Single and paired changes in a nanobody against the ParE protein

The target is the bacterial plasmid stabilization protein ParE, and the binder is a nanobody; residues are numbered sequentially along each chain.

Target sequence: MAGNDAPSPATFLLTRNAALDLRRIHARSRREWGDDVADRYLADLYATMADAAVNPEKGRLRQHRSTPFLMVSARQHYVIYDLVPEGIAVLTVQHQVRDIETLIAELTPAFHAEVERLKRKA

Starting binder sequence: QVQLVESGGGLVQAGGTLKLSCAASGSISFGILAAWYRQAPGKQRELVASILSGDYTDYADSVKGRFTISKDNAENTLYLRMNSLKPEDTAVYYCKALDVTRNSRNSYWGQGTQVTVSS

In silico complex, binder last:
């Protein structure tokens, strides 16, 4: 590929809520299993987000009270995301035993505002 | 040739200020998780401060309000500004970066820089 026409890589954006989720997951993993295991777990979550950014349609489309979201599994968590022009915006990362549909419906207005904030920062 | 190199350590009086730097070379970036750890003699290494995905910082309770983690993407450098230093802050300080792609997951550590705070 000639250098001046190379396509921009797809990317993922983290909402504040998603970043806090990842921070809490990593901190708990460090406490319970040590730095090496926690880093590996976090790396697997990020690798899944990077893959979803390139192939966002691989996620399962889910809905709660007309609030759509996309979901992929990553280790013992779900990565919950929405589409943006640059790739994806990760809305939250939740353990697979949580009631994710109800949580998403309650947080949807905040997610939309945060996605718009991330786009303006880019 | 991929490495993290700390600098800025030294001897300082209590109440003083130091700024640590960690320069990344090669393909390492501070884009996912970047952190400072410290290890005092006879103690386990502990997390001091971290940045997750650029903007989201966290601090150990013992340093909140006194230390500030930051990074400069253009210089590919991680910083720790340490104010109001106490003798209890005496330790070797290490930087760490977690670098992740779809296909590779690497954790990198620097060799450490000594910080000594005298009474």
């Amino acid at each position: 590929m000639a250098g001046n026409d190379a396509p921009s890589p797809a990317t993922f954006l983290l909402t504040r809520n998603a970043a806090l989720d990842l921070r809490r997951i990593h901190a708990r993993s460090r406490r319970e299993w040590g730095d090496d295991v926690a880093d590996r777990y976090l790396a697997d979550l990020y690798a899944t987000m990077a893959d979803a950014a390139v192939n966002p349609e691989k996620g399962r489309l889910r809905q709660h009270r007309s609030t759509p979201f996309l979901m992929v599994s990553a280790r013992q968590h779900y990565v919950i995301y929405d589409l943006v022009p640059e790739g994806i915006a990760v809305l939250t990362v939740q353990h697979q035993v949580r009631d994710i549909e109800t949580l998403i419906a309650e947080l949807t207005p905040a997610f939309h505002a945060e996605v718009e904030r991330l786009k303006r920062k880019a | 040739q991929v490495q993290l190199v700390e600098s800025g350590g030294g001897l300082v009086q209590a109440g003083g200020t130091l700024k640590l730097s960690c320069a990344a070379s090669g393909s390492i970036s501070f884009g996912i998780l970047a952190a400072w750890y410290r290890q005092a003699p006879g103690k386990q290494r502990e997390l001091v401060a971290s940045i997750l995905s650029g903007d989201y910082t966290d601090y150990a309770d013992s340093v909140k309000g006194r230390f500030t983690i930051s990074k400069d993407n253009a210089e590919n450098t991680l910083y720790l500004r340490m104010n109001s230093l106490k003798p209890e802050d005496t330790a070797v300080y290490y930087c760490k970066a977690l670098d992740v792609t779809r296909n590779s997951r690497n954790s990198y550590w620097g060799q450490g820089t000594q910080v000594t705070v005298s009474s």

Every structure and every binding outcome described here comes from computation, and none has been measured in a laboratory.

1. The first variant carries I32Q. I32 lies in CDR1 of the binder, where its greasy side chain rests against the target's Y46. The baseline here is the starting design, and against it computed binding stays about level. Q32 still touches Y46, and its backbone now hydrogen-bonds to that residue, while the binder's Y37 gains a hydrogen bond to target D39. A polar side chain seems tolerable here, perhaps because Y46 is itself part aromatic and part polar. The baseline is unchanged.

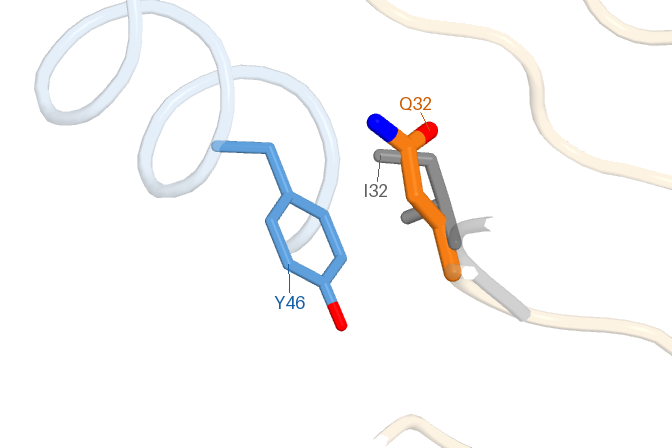
Close-up of I32Q beside target residue Y46, with the old side chain in gray, the new one in orange and the target in blue. Throughout, dashed lines are the polar contacts of just the one model drawn; only those that persist from model to model count as bonds in the text.

2. This variant makes two changes in CDR2, S53D and Y56R. In the baseline, S53 hydrogen-bonds to target Y46, and Y56 lies against target A19. Computed binding goes down sharply, and the model no longer settles on a trustworthy placement for either new residue. One possible reason is charge: R56 brings a positive group to a surface that already presents the target's R23. The two changes were made together, so neither can be blamed alone. The starting design remains the baseline.

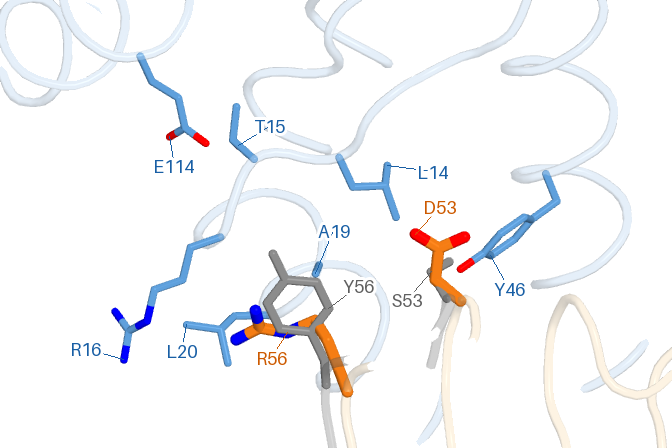
Close-up of S53D and Y56R, with target residues L14, T15, R16, A19, L20, Y46 and E114.

3. Position 32 changes again, this time to an aromatic residue: I32Y. The isoleucine it replaces touches only Y46 of the target. There is little to separate this variant from the baseline in computed binding. Y32 reaches both F12 and Y46, and its backbone hydrogen-bonds to Y46. Elsewhere, the binder's R102 loses its packing against target A50 and D51. The larger ring probably gains surface in one place while contact slips in another. The baseline stays as it was.

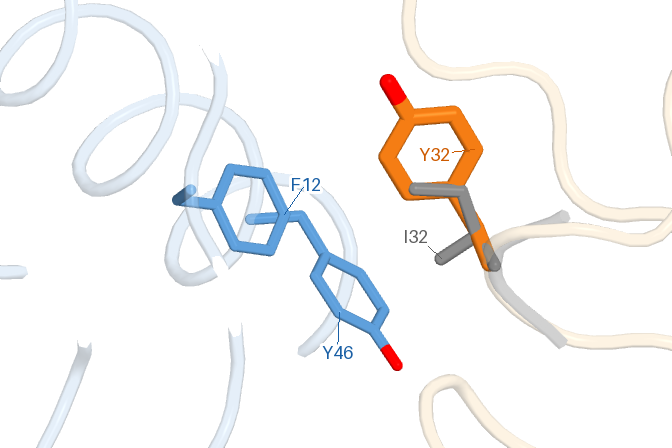
Close-up of I32Y, with target residues F12 and Y46.

4. The next change, L98Y, falls in CDR3. L98 nestles against L42 and A43 on a helix of the target, a small nonpolar patch. Computed binding drops a long way, and no reliable position emerges for Y98. Tyrosine is bulkier than leucine and carries a polar hydroxyl, so it likely suits this patch poorly. The starting design is kept as the baseline.

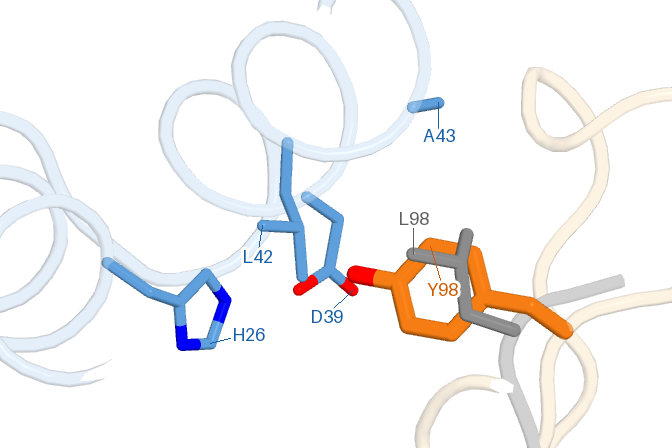
Close-up of L98Y, laid onto the earlier design's pose, with target residues H26, D39, L42 and A43.

5. In this variant the change is D58I. D58, in CDR2, forms a salt bridge with the target's R23, pairing a negative charge with a positive one. With isoleucine in its place, computed binding goes down by a large margin, and the model gives no dependable contacts for I58. An isoleucine cannot answer the charge on R23, which is the likely cost. The baseline does not move.

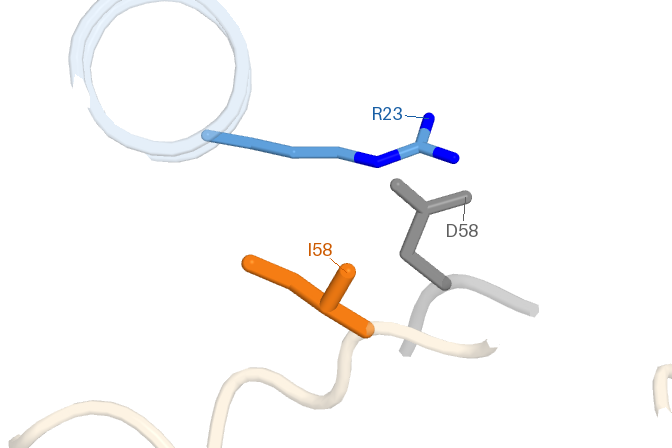
Close-up of D58I, with target residue R23.

6. Position 32 now receives a negative charge through I32E. As before, the isoleucine being replaced sits against target Y46. Computed binding goes down, though less steeply than with L98Y or D58I. E32 keeps the contact with Y46 and adds a backbone hydrogen bond to it, but the binder's S53 loses its own hydrogen bond to Y46. Glutamine, similar in size but neutral, left binding level at this position, so the added charge is the likelier problem. The baseline still stands.

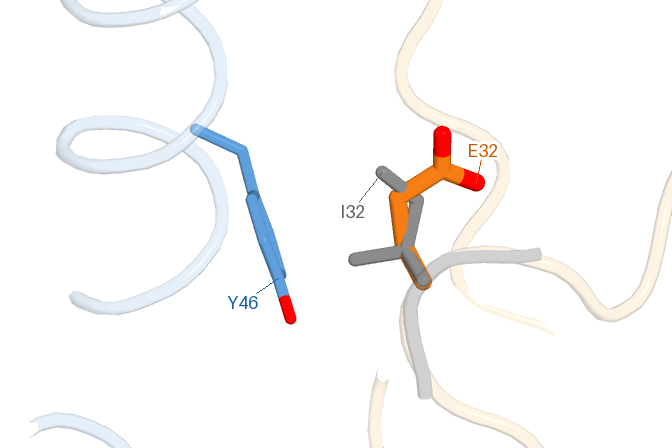
Close-up of I32E, with target residue Y46.

7. Two charged positions change together here, D58Y in CDR2 and K96R in CDR3. D58 holds a salt bridge with target R23, and K96 holds one with target D39. The computed binding of this variant is far below the baseline's, and neither new residue finds a confident place. K96R preserves the positive charge, whereas D58Y removes the negative partner of R23, so the second change looks the more costly. The pairing leaves that unproven. The starting design continues as the baseline.

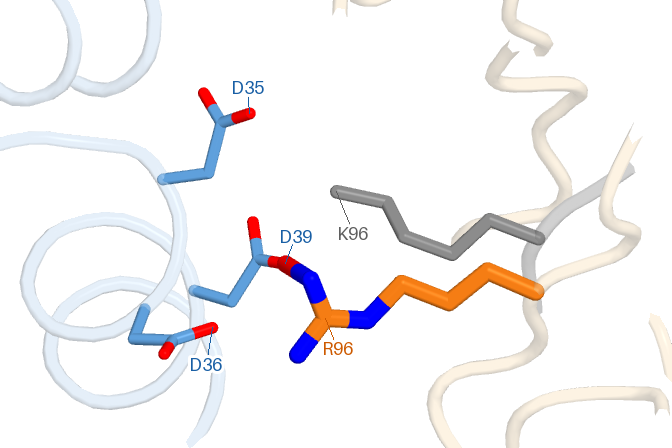
Close-up of K96R, with target residues D35, D36 and D39.

8. This variant trims two CDR1 side chains, I28V and I32V. I28 has no consistent contact with the target, while I32 touches Y46. Computed binding goes up, and the variant becomes the new baseline. V32 still rests on Y46, V28 still makes no lasting contact, and the binder's L98 now also touches target D39. Valine is slightly smaller and just as nonpolar, but so small a shift in contacts hardly explains the gain, and the two changes are not separated.

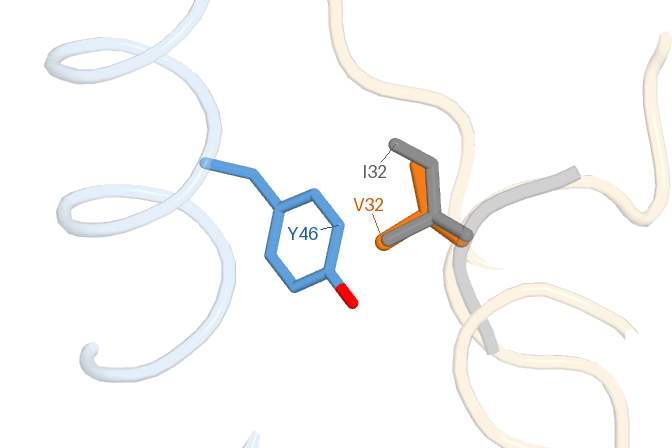
Close-up of I32V, with target residue Y46.

9. On that baseline, the next change is L52F. L52, in CDR2, touches L22 and L42 of the target. Computed binding goes up again, and this variant becomes the baseline. F52 gives up L22, keeps L42 and gains R23 and H26, while the binder's Y56 also comes to touch R23. The likely reason is that a larger, aromatic side chain covers more of this mixed surface than leucine does.

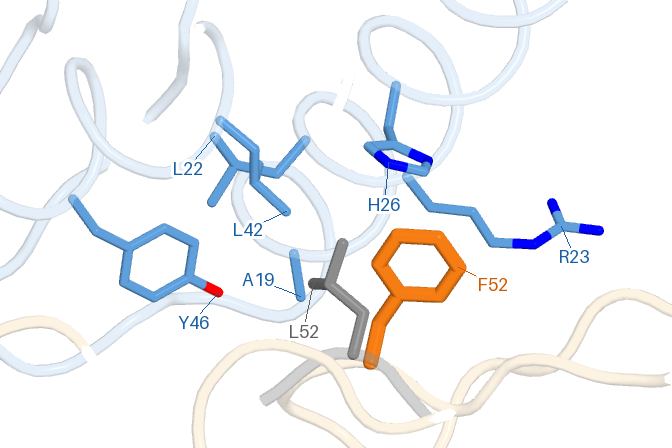
Close-up of L52F, with target residues A19, L22, R23, H26, L42 and Y46.

10. Two CDR2 residues change next, F52Y and Y56D. F52 covers R23, H26 and L42 of the target, and Y56 lies on A19, L20 and R23. Computed binding is essentially unchanged. Y52 hydrogen-bonds to H26 but loses L42, and D56 forms a salt bridge with R16 but loses A19 and L20. Polar gains and nonpolar losses may roughly cancel, though the pair cannot show each change's share. The baseline remains the L52F variant.

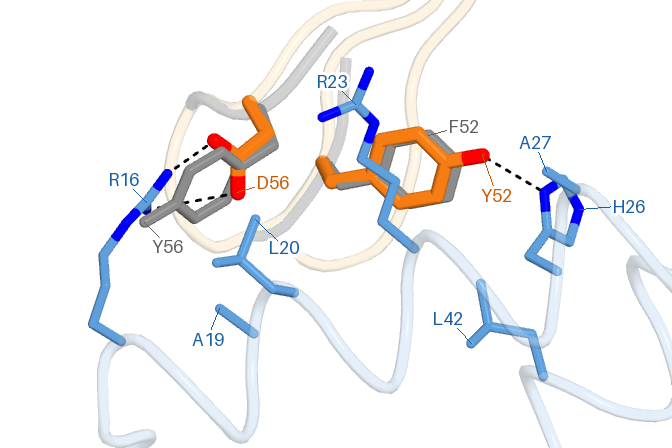
Close-up of F52Y and Y56D, with target residues R16, A19, L20, R23, H26, A27 and L42.

11. Here the change is V32F, which puts a large aromatic ring where a small valine touches target Y46. Computed binding goes down steeply. F32 still meets Y46 and adds a backbone hydrogen bond to it, yet R102 of the binder loses contact with target A50 and V54, and Y56 loses R23. These scattered losses may contribute, but size alone is a poor explanation, because tyrosine at this position left the earlier baseline level. The baseline keeps V32.

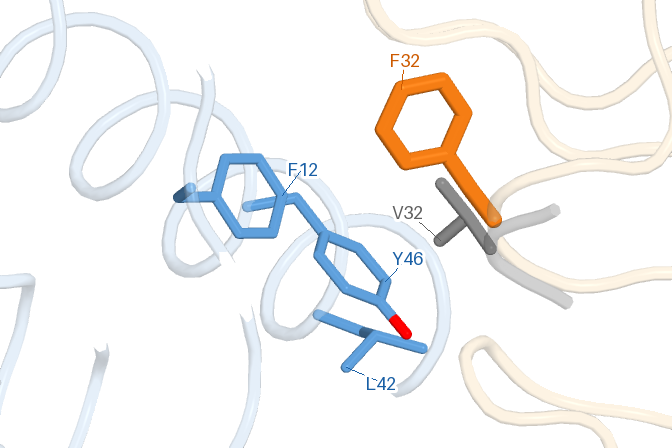
Close-up of V32F, with target residues F12, L42 and Y46.

12. This variant combines Y56D in CDR2 with S107K in CDR3. Y56 lies against A19, L20 and R23 of the target, while S107 makes no lasting contact in the baseline. Computed binding barely shifts. D56 pairs with R16, and K107 forms salt bridges with D36 and D39. Opposite charges do meet, but D39 already has a partner in the binder's K96, so the extra lysine may add little. The baseline is retained.

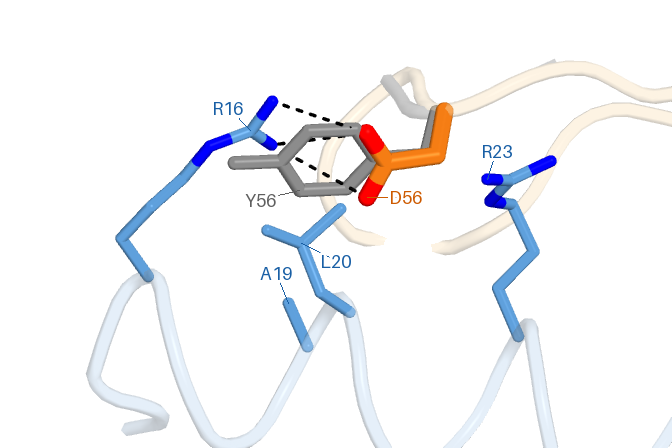
Close-up of Y56D, with target residues R16, A19, L20 and R23.

13. A small CDR2 change follows, G54S. G54 has no settled contact with the target. Computed binding holds steady, and S54 merely grazes A19. So small a side chain, with so little to touch, would be expected to matter little. The baseline carries on with G54.

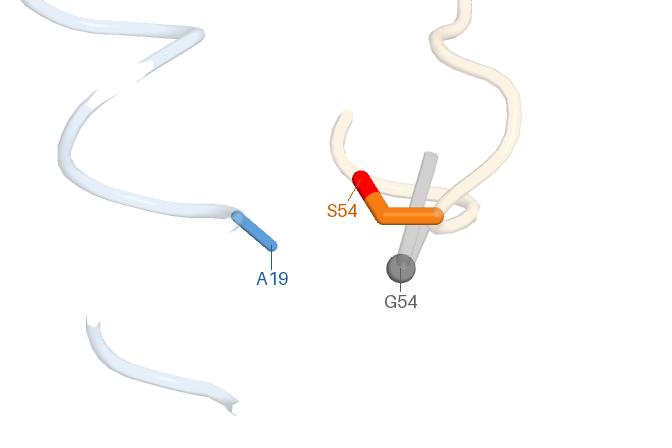
Close-up of G54S, with target residue A19.

14. This variant pairs S53W in CDR2 with R102L in CDR3. S53 hydrogen-bonds to target Y46; R102 lies along A50, D51 and V54 and forms a salt bridge with D51. Computed binding goes down greatly. W53 touches F12, L14, L22, Y46 and M49, but L102 finds no stable contact at all. Leucine cannot replace the charge pairing with D51, which is a likely part of the loss, although the tryptophan may share the blame. The baseline is unaltered.

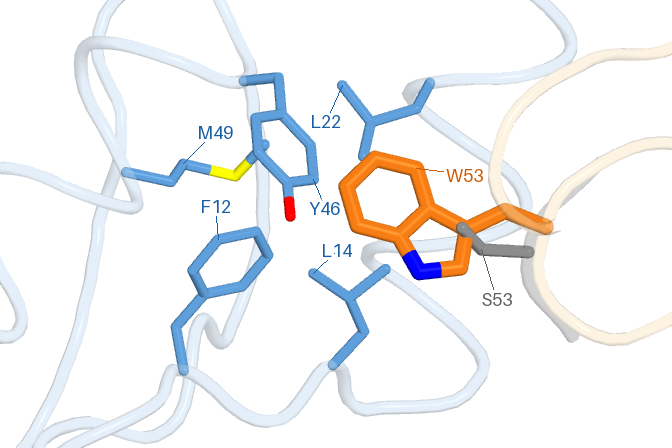
Close-up of S53W, with target residues F12, L14, L22, Y46 and M49.

15. The last change is L98K. L98 now touches D39 as well as L42 and A43, so a lysine might seem able to pair with the aspartate. Instead, computed binding falls far below the baseline, and K98 has no credible placement. Setting a charged group against the nonpolar L42 and A43 probably costs more than any attraction to D39 could return.

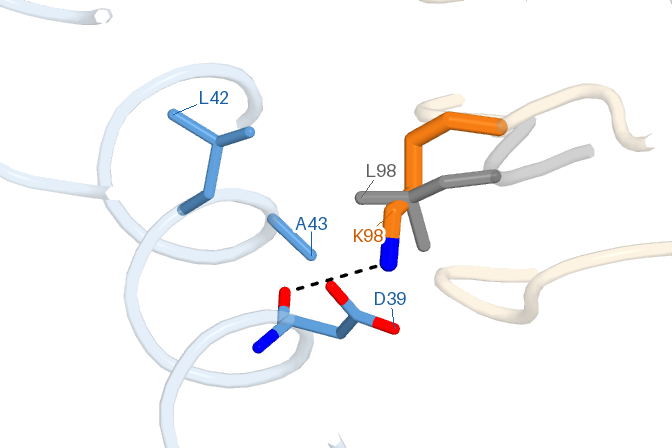
Close-up of L98K, with target residues D39, L42 and A43.

The best design overall is the variant from paragraph 9, which carries I28V, I32V and L52F. Its computed binding is far above that of the starting design, and its modelled interface is held with moderate confidence.

Final binder sequence: QVQLVESGGGLVQAGGTLKLSCAASGSVSFGVLAAWYRQAPGKQRELVASIFSGDYTDYADSVKGRFTISKDNAENTLYLRMNSLKPEDTAVYYCKALDVTRNSRNSYWGQGTQVTVSS

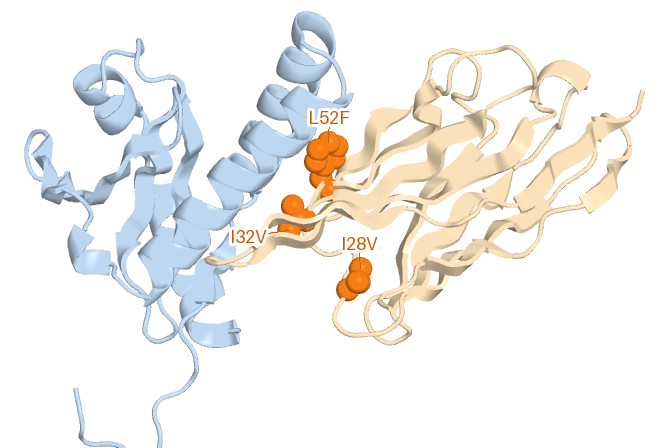
The whole final complex, with the target in pale blue, the binder in pale orange and the changed side chains as orange spheres.

What this target wants from a binder, as far as the predictions show, is a nonpolar center framed by matched charges. At position 98, they favor leucine against L42 and A43; both tyrosine and lysine are costly. Position 52 favors a broad aromatic side chain over R23, H26 and L42. Phenylalanine improves on leucine, and tyrosine holds level when tested alongside Y56D.

The target's charges need opposite partners. D58 should stay acidic to meet R23, since isoleucine alone is costly there. K96 facing D39 and R102 facing D51 look worth keeping, though each was changed only in company with another residue.

Position 32, against Y46, is less predictable. Valine is favored, but it arrived with I28V; glutamine and tyrosine are tolerated in place of isoleucine, while glutamate, and phenylalanine in place of valine, are best avoided. At position 56, aspartate near R16 is tolerated in two pairings, whereas arginine appeared only in a poor pair. Serine at 53 is the safer choice, because both of its replacements came in variants that lost heavily, again with a second change. Positions 54 and 107 offer little: new contacts there bring no predicted gain.